Side-chain edits in a minibinder against a DUF192 domain-containing protein

The surface that the binder covers on its target, a DUF192 domain-containing protein from Bacillota, consists of a short helix and several neighbouring loops. It presents phenylalanine, leucine, methionine and histidine side chains, bordered by lysines, arginines and threonines. The binder is a helical protein of 85 residues. All structures and binding outcomes here are computed, and none comes from experiment.

Target sequence: MILRNLSTDEEIAHYIQSAYTFTKRLKGLMFTDELNSGYGLHILPCQSVHTHFMRYPIDVVYCNKSLYVIDIDENLPPGKFGKRRKGAHSVLELPTGTVAHSTLQIGHQLELR

Starting binder sequence: GVLETFLALFIVILAEDRGYDVPEEIKEEVSDAVNEAERRYGKTVPDLLMAVLDDLEREEGEDTFEEKVAKYARLLRKHGFDQLN

Backbone model:
Amino acid sequence: MILRNLSTDEEIAHYIQSAYTFTKRLKGLMFTDELNSGYGLHILPCQSVHTHFMRYPIDVVYCNKSLYVIDIDENLPPGKFGKRRKGAHSVLELPTGTVAHSTLQIGHQLELR
Amino acid sequence: GVLETFLALFIVILAEDRGYDVPEEIKEEVSDAVNEAERRYGKTVPDLLMAVLDDLEREEGEDTFEEKVAKYARLLRKHGFDQLN
Repeated sequence: MILRNLSTDEEIAHYIQSAYTFTKRLKGLMFTDELNSGYGLHILPCQSVHTHFMRYPIDVVYCNKSLYVIDIDENLPPGKFGKRRKGAHSVLELPTGTVAHSTLQIGHQLELR
Repeated sequence: GVLETFLALFIVILAEDRGYDVPEEIKEEVSDAVNEAERRYGKTVPDLLMAVLDDLEREEGEDTFEEKVAKYARLLRKHGFDQLN
């Protein structure tokens, strides 16, 4: 899937994978060595993430049902629970620095195709 | 022990996935214990945990919270987490 910021007309990532079953949501990016630029994971349904057994930090983007950005965790380190966001319906896990080097902001609407 | 640590990890993730709040101090304690187990046992814990997750995916289904917890405990024991004290 391609991730686009509709609010700014920017392509953020071109290879987003999905984690739509509970075990896939639990596993996420565990045991992987890297997350390449332009890659990411869309986790649905999801209000919180964890980074146990990850080998690198990530950017986390929390979205509502309409894919509006409601919160962001930049550079979430391995071995943590992220704080739960009750307004979230899904989450994007992206390479660290993706948010900082993009137009992504709270209140923007995203698209996954 | 190590079994109880990883059971707690799965329970926290399951509880939040089902919309329950877990106190932050509990999550910190679980994280510390999980990180210590990874450090102590190295690659052994990741390898065993991957096997547990493969079994969980194979047994994916609609379970009550209690049925999920029992399944986690069974699969953690099946893969030797009760032997890692």

In the starting model, the binder's first helix lies across target F22, L26, H50, H52 and F81. Its second helix meets target H52, F53 and F81, and its third runs from target F53 and F31 to T23. At the edges, binder D17 forms a salt bridge with target R25, and binder D21 pairs with target R84 and K86. Each variant is made from the best design so far and compared with it.

Variant 1. For Y20D, binding is predicted to be essentially unaffected. Binder position 20 lies in the loop after the first helix, where tyrosine only grazes target R84. Aspartate could in principle pair with that arginine, but its contact is just as marginal. Elsewhere, binder D54 gains a salt bridge to target K27, and binder I13 loses contact with target F22. The starting design remains the best so far.

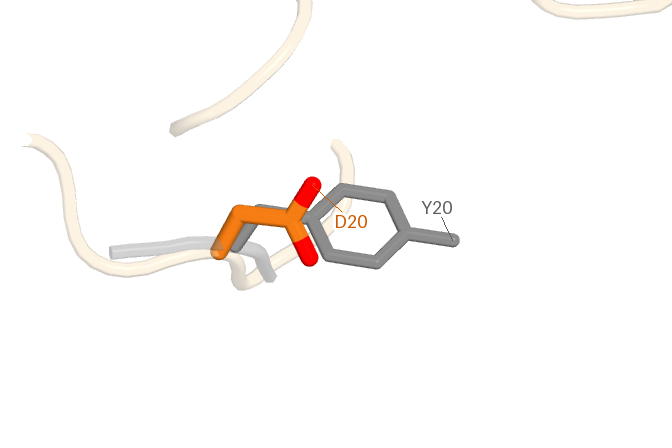
Y20D, with the old side chain in gray and the new one in orange; target residues, blue in the close-ups, are too distant to be drawn here. Dashes in these pictures mark polar contacts in a single prediction; the description keeps to bonds found in a majority of the models.

Variant 2. Versus the starting design, the Y20Q variant is predicted to be about an equally good binder. Glutamine, neutral and longer than aspartate, again only brushes target R84, while nearby binder E16 stops resting against that arginine. The tyrosine ring appears to contribute little to the interface, and neither polar replacement adds to it. The edit is not kept.

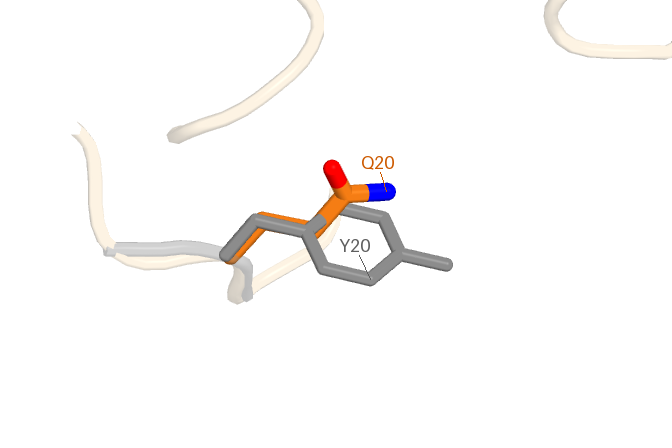
Y20Q, with no target residue near enough to be drawn.

Variant 3. Were the binder to take on L56P, the predicted result would be a large loss of binding. L56, in the third helix, has only a faint contact with target T23, and proline has no consistent contact at all. Binder L53 loses target F31 and binder I13 loses target F22, although binder D54 and R58 pick up target K27 and T23, respectively. Proline lacks the amide hydrogen needed for helical hydrogen bonding, so the likely cause is distortion of a helix that carries several interface residues. The edit is discarded.

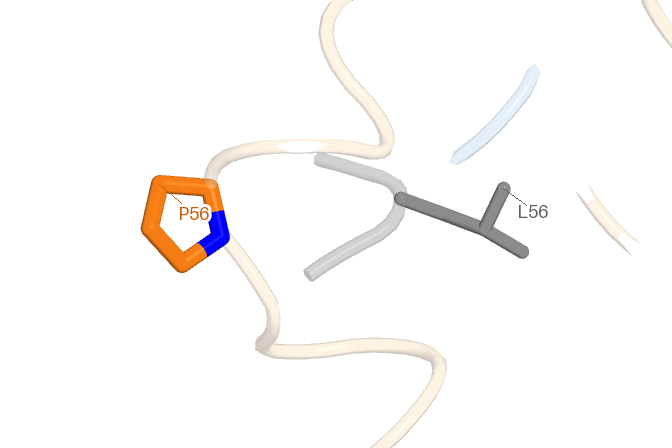
L56P, with the old binder laid onto the new pose and no target residue near enough to be drawn.

Variant 4. The V34L variant is built from the starting design and is predicted to be the weaker binder. V34, in the second helix, sits against target H52 and F53. Leucine reaches the same residues, but binder L9, P46 and L53 lose their respective contacts with target H52, F53 and F31. This suggests that valine already fills the space, and that a longer side chain pushes the surrounding surfaces apart. Valine stays.

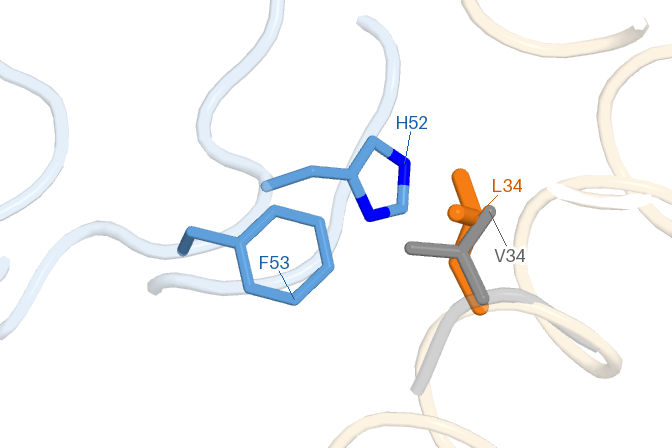
V34L beside target H52 and F53.

Variant 5. With E38K in place, predicted binding is stronger than for the starting design. Position 38 lies one turn further along the second helix, and both glutamate and lysine lean on target F53. The only new contact is some way off, a hydrogen bond from binder K27 to the backbone of target G82. Lysine's long, flexible chain and positive charge may suit the aromatic ring better than a carboxylate does, but the contacts do not establish the reason. The E38K variant becomes the best design so far.

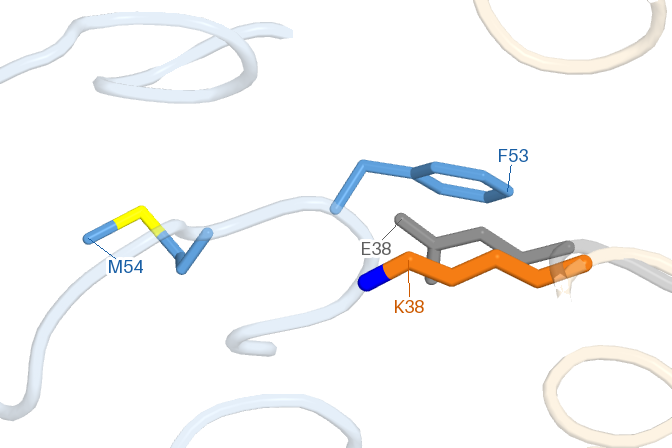
E38K beside target F53 and M54.

Variant 6. Upon S31W, the complex is predicted to form far less readily. The small serine in the second helix hydrogen bonds to target H52. Tryptophan gives up that bond, lies against target H52 and G79, and hydrogen bonds to the G79 backbone. Binder F10, L56 and E57 gain contacts along the target's helix. However, binder V30 loses target F81, binder I13 loses target F22, and the bond from binder K27 to target G82 disappears. The bulky ring probably acts as a wedge, making contacts of its own at the expense of the existing fit. Serine stays.

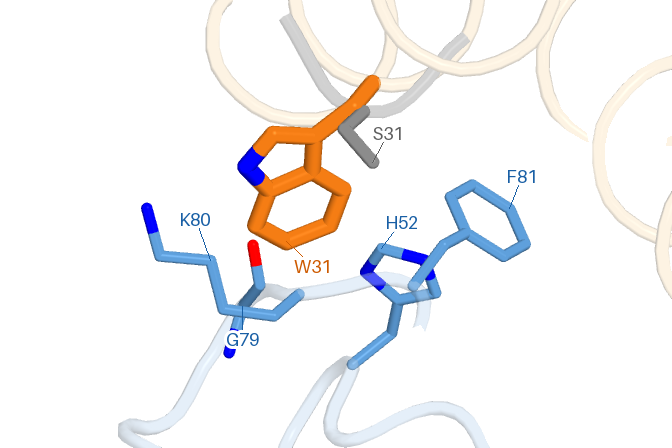
S31W among target H52, G79, K80 and F81.

Variant 7. As for E24K, predicted binding is about unchanged. E24, in the binder's second helix, is only marginally in contact with target K83, and lysine keeps no steady contact with the target. Reversing the charge near a target lysine might seem costly, but the glutamate forms no salt bridge, so there is apparently little to lose. The E38K design remains the best so far.

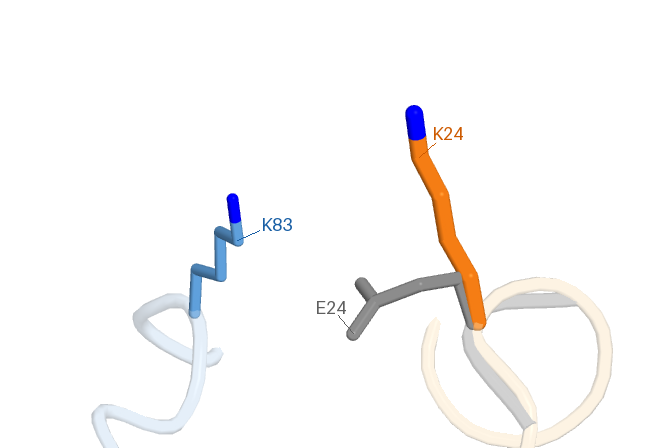
E24K near target K83.

Variant 8. Versus the best design so far, the Y20F variant is expected to bind about equally well. Removing the tyrosine hydroxyl leaves the same glancing contact with target R84. Acidic, neutral polar and aromatic side chains have now behaved alike here, as befits a loop position at the fringe of the interface. The edit is not kept.

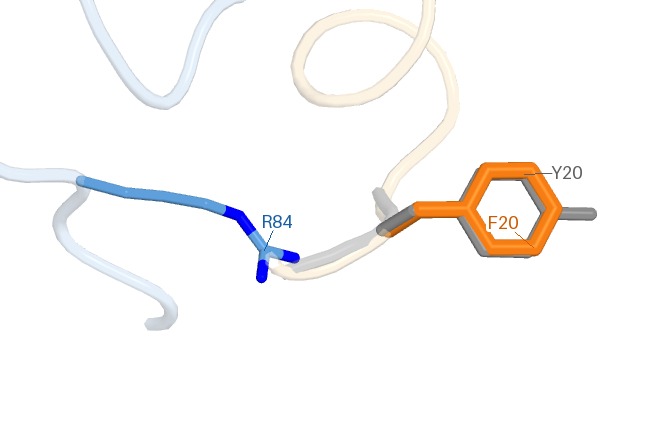
Y20F near target R84.

Variant 9. Were the binder to take on K38W, a loss of binding would be expected. Tryptophan keeps the lysine's contact with target F53 and extends to target R55. Binder S31 and L49 add contacts with target H52 and M30, respectively. Meanwhile, the bond from binder K27 to target G82 is lost, and binder E60 trades its close packing with target T21 and T23 for a hydrogen bond to the F22 backbone. These distant changes suggest that the rigid ring shifts how the binder sits. Lysine, the best of the residues compared here, stays.

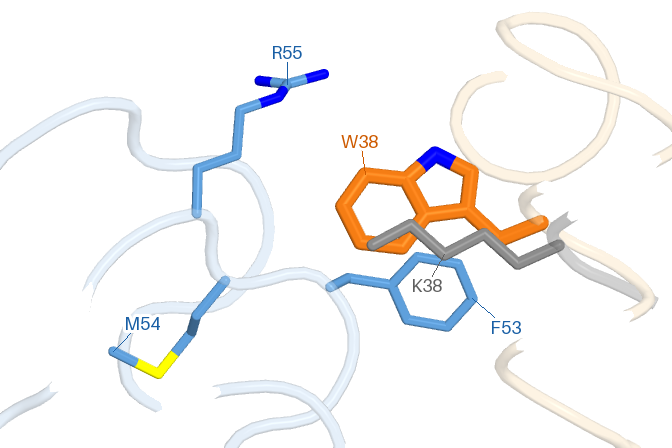
K38W beside target F53, M54 and R55.

Variant 10. The V30T variant is built from the E38K design and is predicted to be a much weaker binder. V30, in the second helix, rests against target F81. Threonine has nearly the same shape, with a hydroxyl in place of a methyl group, yet the variant cannot be placed reliably on the target, so its contacts are unknown. A plausible inference is that this site needs a nonpolar side chain, whether to meet F81 or to hold the binder's own helices together. The edit is discarded.

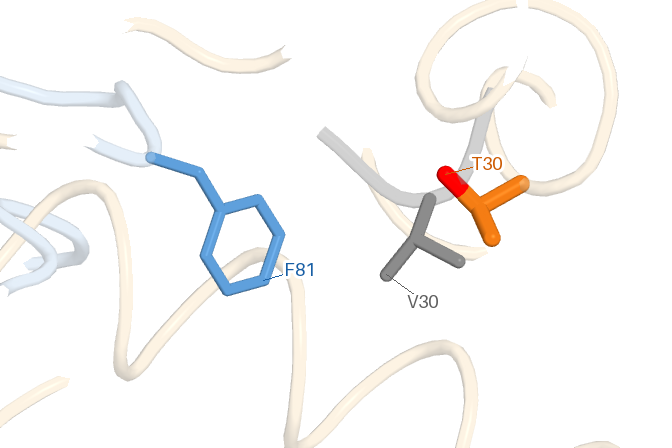
V30T beside target F81, with the variant laid onto the earlier design's pose.

Variant 11. With P46Y in place, predicted binding is weaker than for the best design so far. P46, early in the third helix, touches both target F31 and F53. Tyrosine keeps F31 but reaches to target R55 in place of F53. Binder E60 also loses target T21 and gains a hydrogen bond to the target F22 backbone. The compact proline seems to fit against the two phenylalanines better than a long aromatic side chain can, and unlike the proline tried at 56, it lies where helices readily tolerate one. P46 stays.

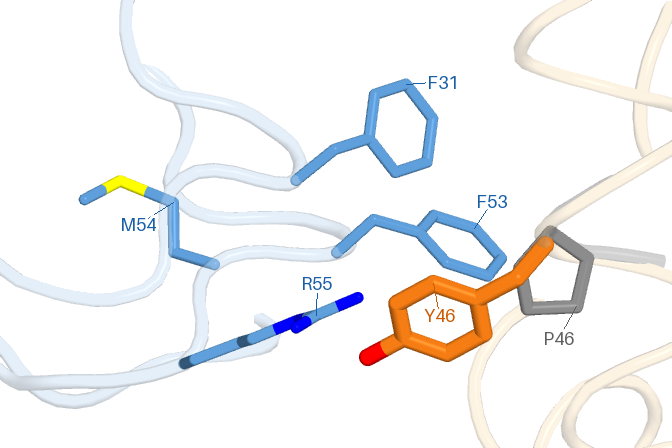
P46Y among target F31, F53, M54 and R55.

Variant 12. Upon V30N, the complex is predicted to form much less readily. A polar amide replaces the valine that meets target F81, and again the model yields no trustworthy binding arrangement. Threonine and asparagine differ in shape but share polarity, which strengthens the inference that position 30 needs to be hydrophobic. Valine stays.

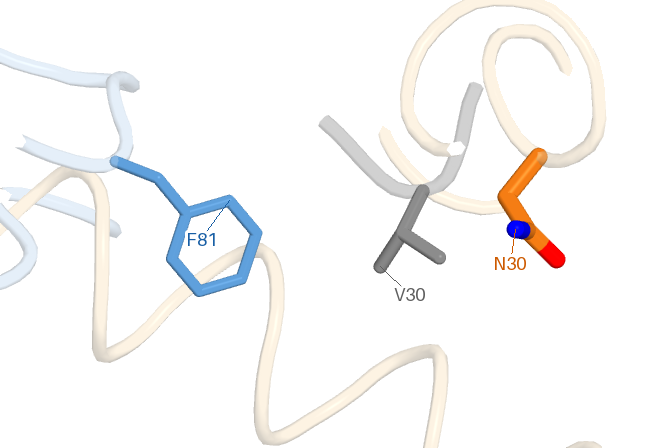
V30N beside target F81, with the variant laid onto the earlier design's pose.

Variant 13. In the case of E60R, predicted binding suffers. E60, in the loop after the third helix, lies against target T21 and T23 and hydrogen bonds to both the side chain and the backbone of T23. Arginine keeps only a slight touch on T23, and binder K68 loses contact with target F22. A carboxylate is well suited to accepting hydrogen bonds at the start of the target's helix, whereas arginine is a donor, which probably explains the loss. Glutamate stays.

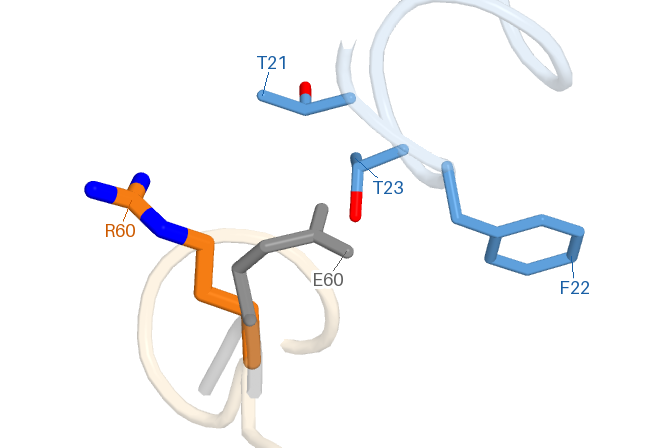
E60R near target T21, F22 and T23.

Variant 14. Versus the best design so far, the L9W variant is predicted to be the stronger binder. L9, in the first helix, contacts target H52 and F81. Tryptophan keeps both, extends to target L26, M30 and H50, and hydrogen bonds to H52. Binder S31 gains contact with target F81 and a hydrogen bond to the G79 backbone, while binder E57 gains a salt bridge to target K27. No existing contact is lost, in contrast to the tryptophans at 31 and 38. The indole appears to fill a hollow that leucine leaves partly empty, while its NH offers the histidine a polar partner. The edit is kept, making L9W/E38K the best design so far.

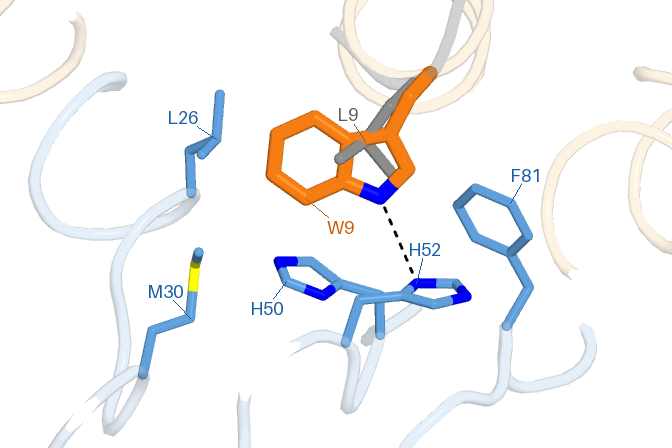
L9W among target L26, M30, H50, H52 and F81.

Variant 15. Were the binder to take on L56T, no appreciable change in binding would be expected. Threonine makes a firmer contact with target T23 than leucine does, without a predicted benefit. Tolerance of this smaller, polar residue supports the view that proline's cost at the same position comes from the backbone rather than from removing leucine. The edit is not kept.

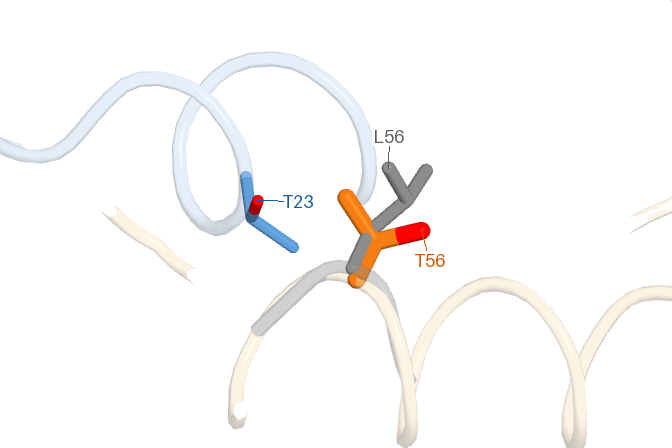
L56T beside target T23.

Variant 16. The E57K variant is built from the L9W/E38K design and is predicted to be neither clearly stronger nor clearly weaker. E57, in the third helix, touches target T23 and forms a salt bridge with target K27. Lysine keeps the T23 contact but loses the bridge, while binder I13 loses target F22 and binder E60 loses target T21. The bridge therefore seems to contribute little, perhaps because it lies at the edge of the interface, where water can screen it. The edit is not kept.

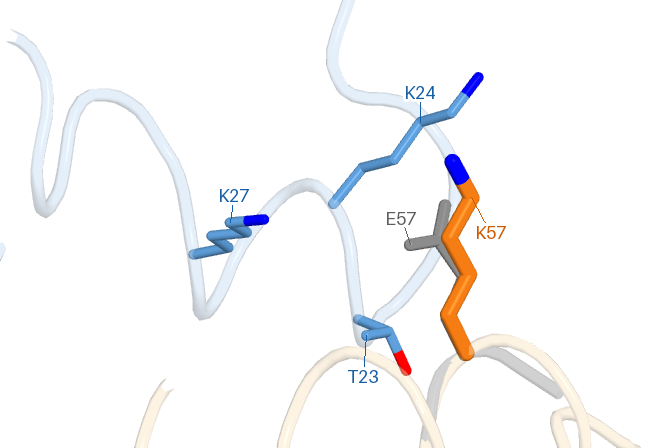
E57K near target T23, K24 and K27.

The best design overall is L9W/E38K. It is predicted to bind far better than the starting design, and its interface is modelled with confidence.

Final binder sequence: GVLETFLAWFIVILAEDRGYDVPEEIKEEVSDAVNEAKRRYGKTVPDLLMAVLDDLEREEGEDTFEEKVAKYARLLRKHGFDQLN

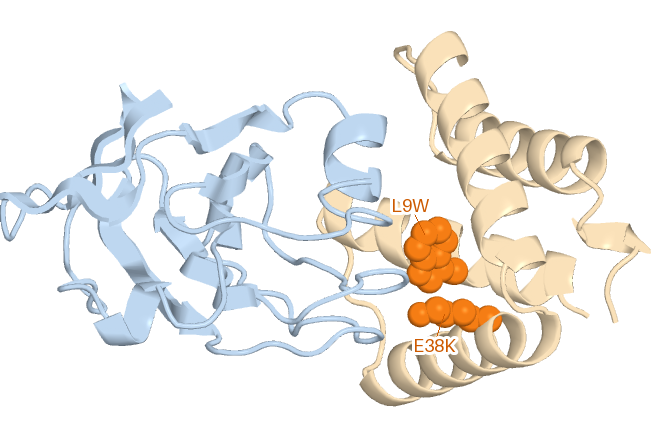
The whole final complex, with the target in pale blue, the binder in pale orange and the side chains changed by L9W/E38K as orange spheres.

Against this target, the predictions favor a closely fitted hydrophobic centre with polar contacts around it. They favor tryptophan at binder position 9, reaching target L26, M30, H50, H52 and F81, and a nonpolar valine at 30 against target F81. Compact side chains are preferred nearby: serine at 31 to hydrogen bond with target H52 and the G79 backbone, valine at 34 against target H52 and F53, and proline at 46 against target F31 and F53. Toward the edges, they favor lysine at 38 beside target F53 and glutamate at 60 to accept hydrogen bonds from target T23. Binder F6, F10, I13, L49 and L53 add hydrophobic contacts and D17 and D21 add salt bridges, although their importance is untested.

The predictions disfavor polar residues at binder position 30, the bulkier replacements tried at 31, 34, 38 and 46, arginine at 60, and proline within the helix at 56. Positions 20, 24 and 57 tolerate the replacements tried, as does 56 for threonine, with no predicted gain. Added bulk is favored only where the target appears to have room for it and the surrounding contacts survive.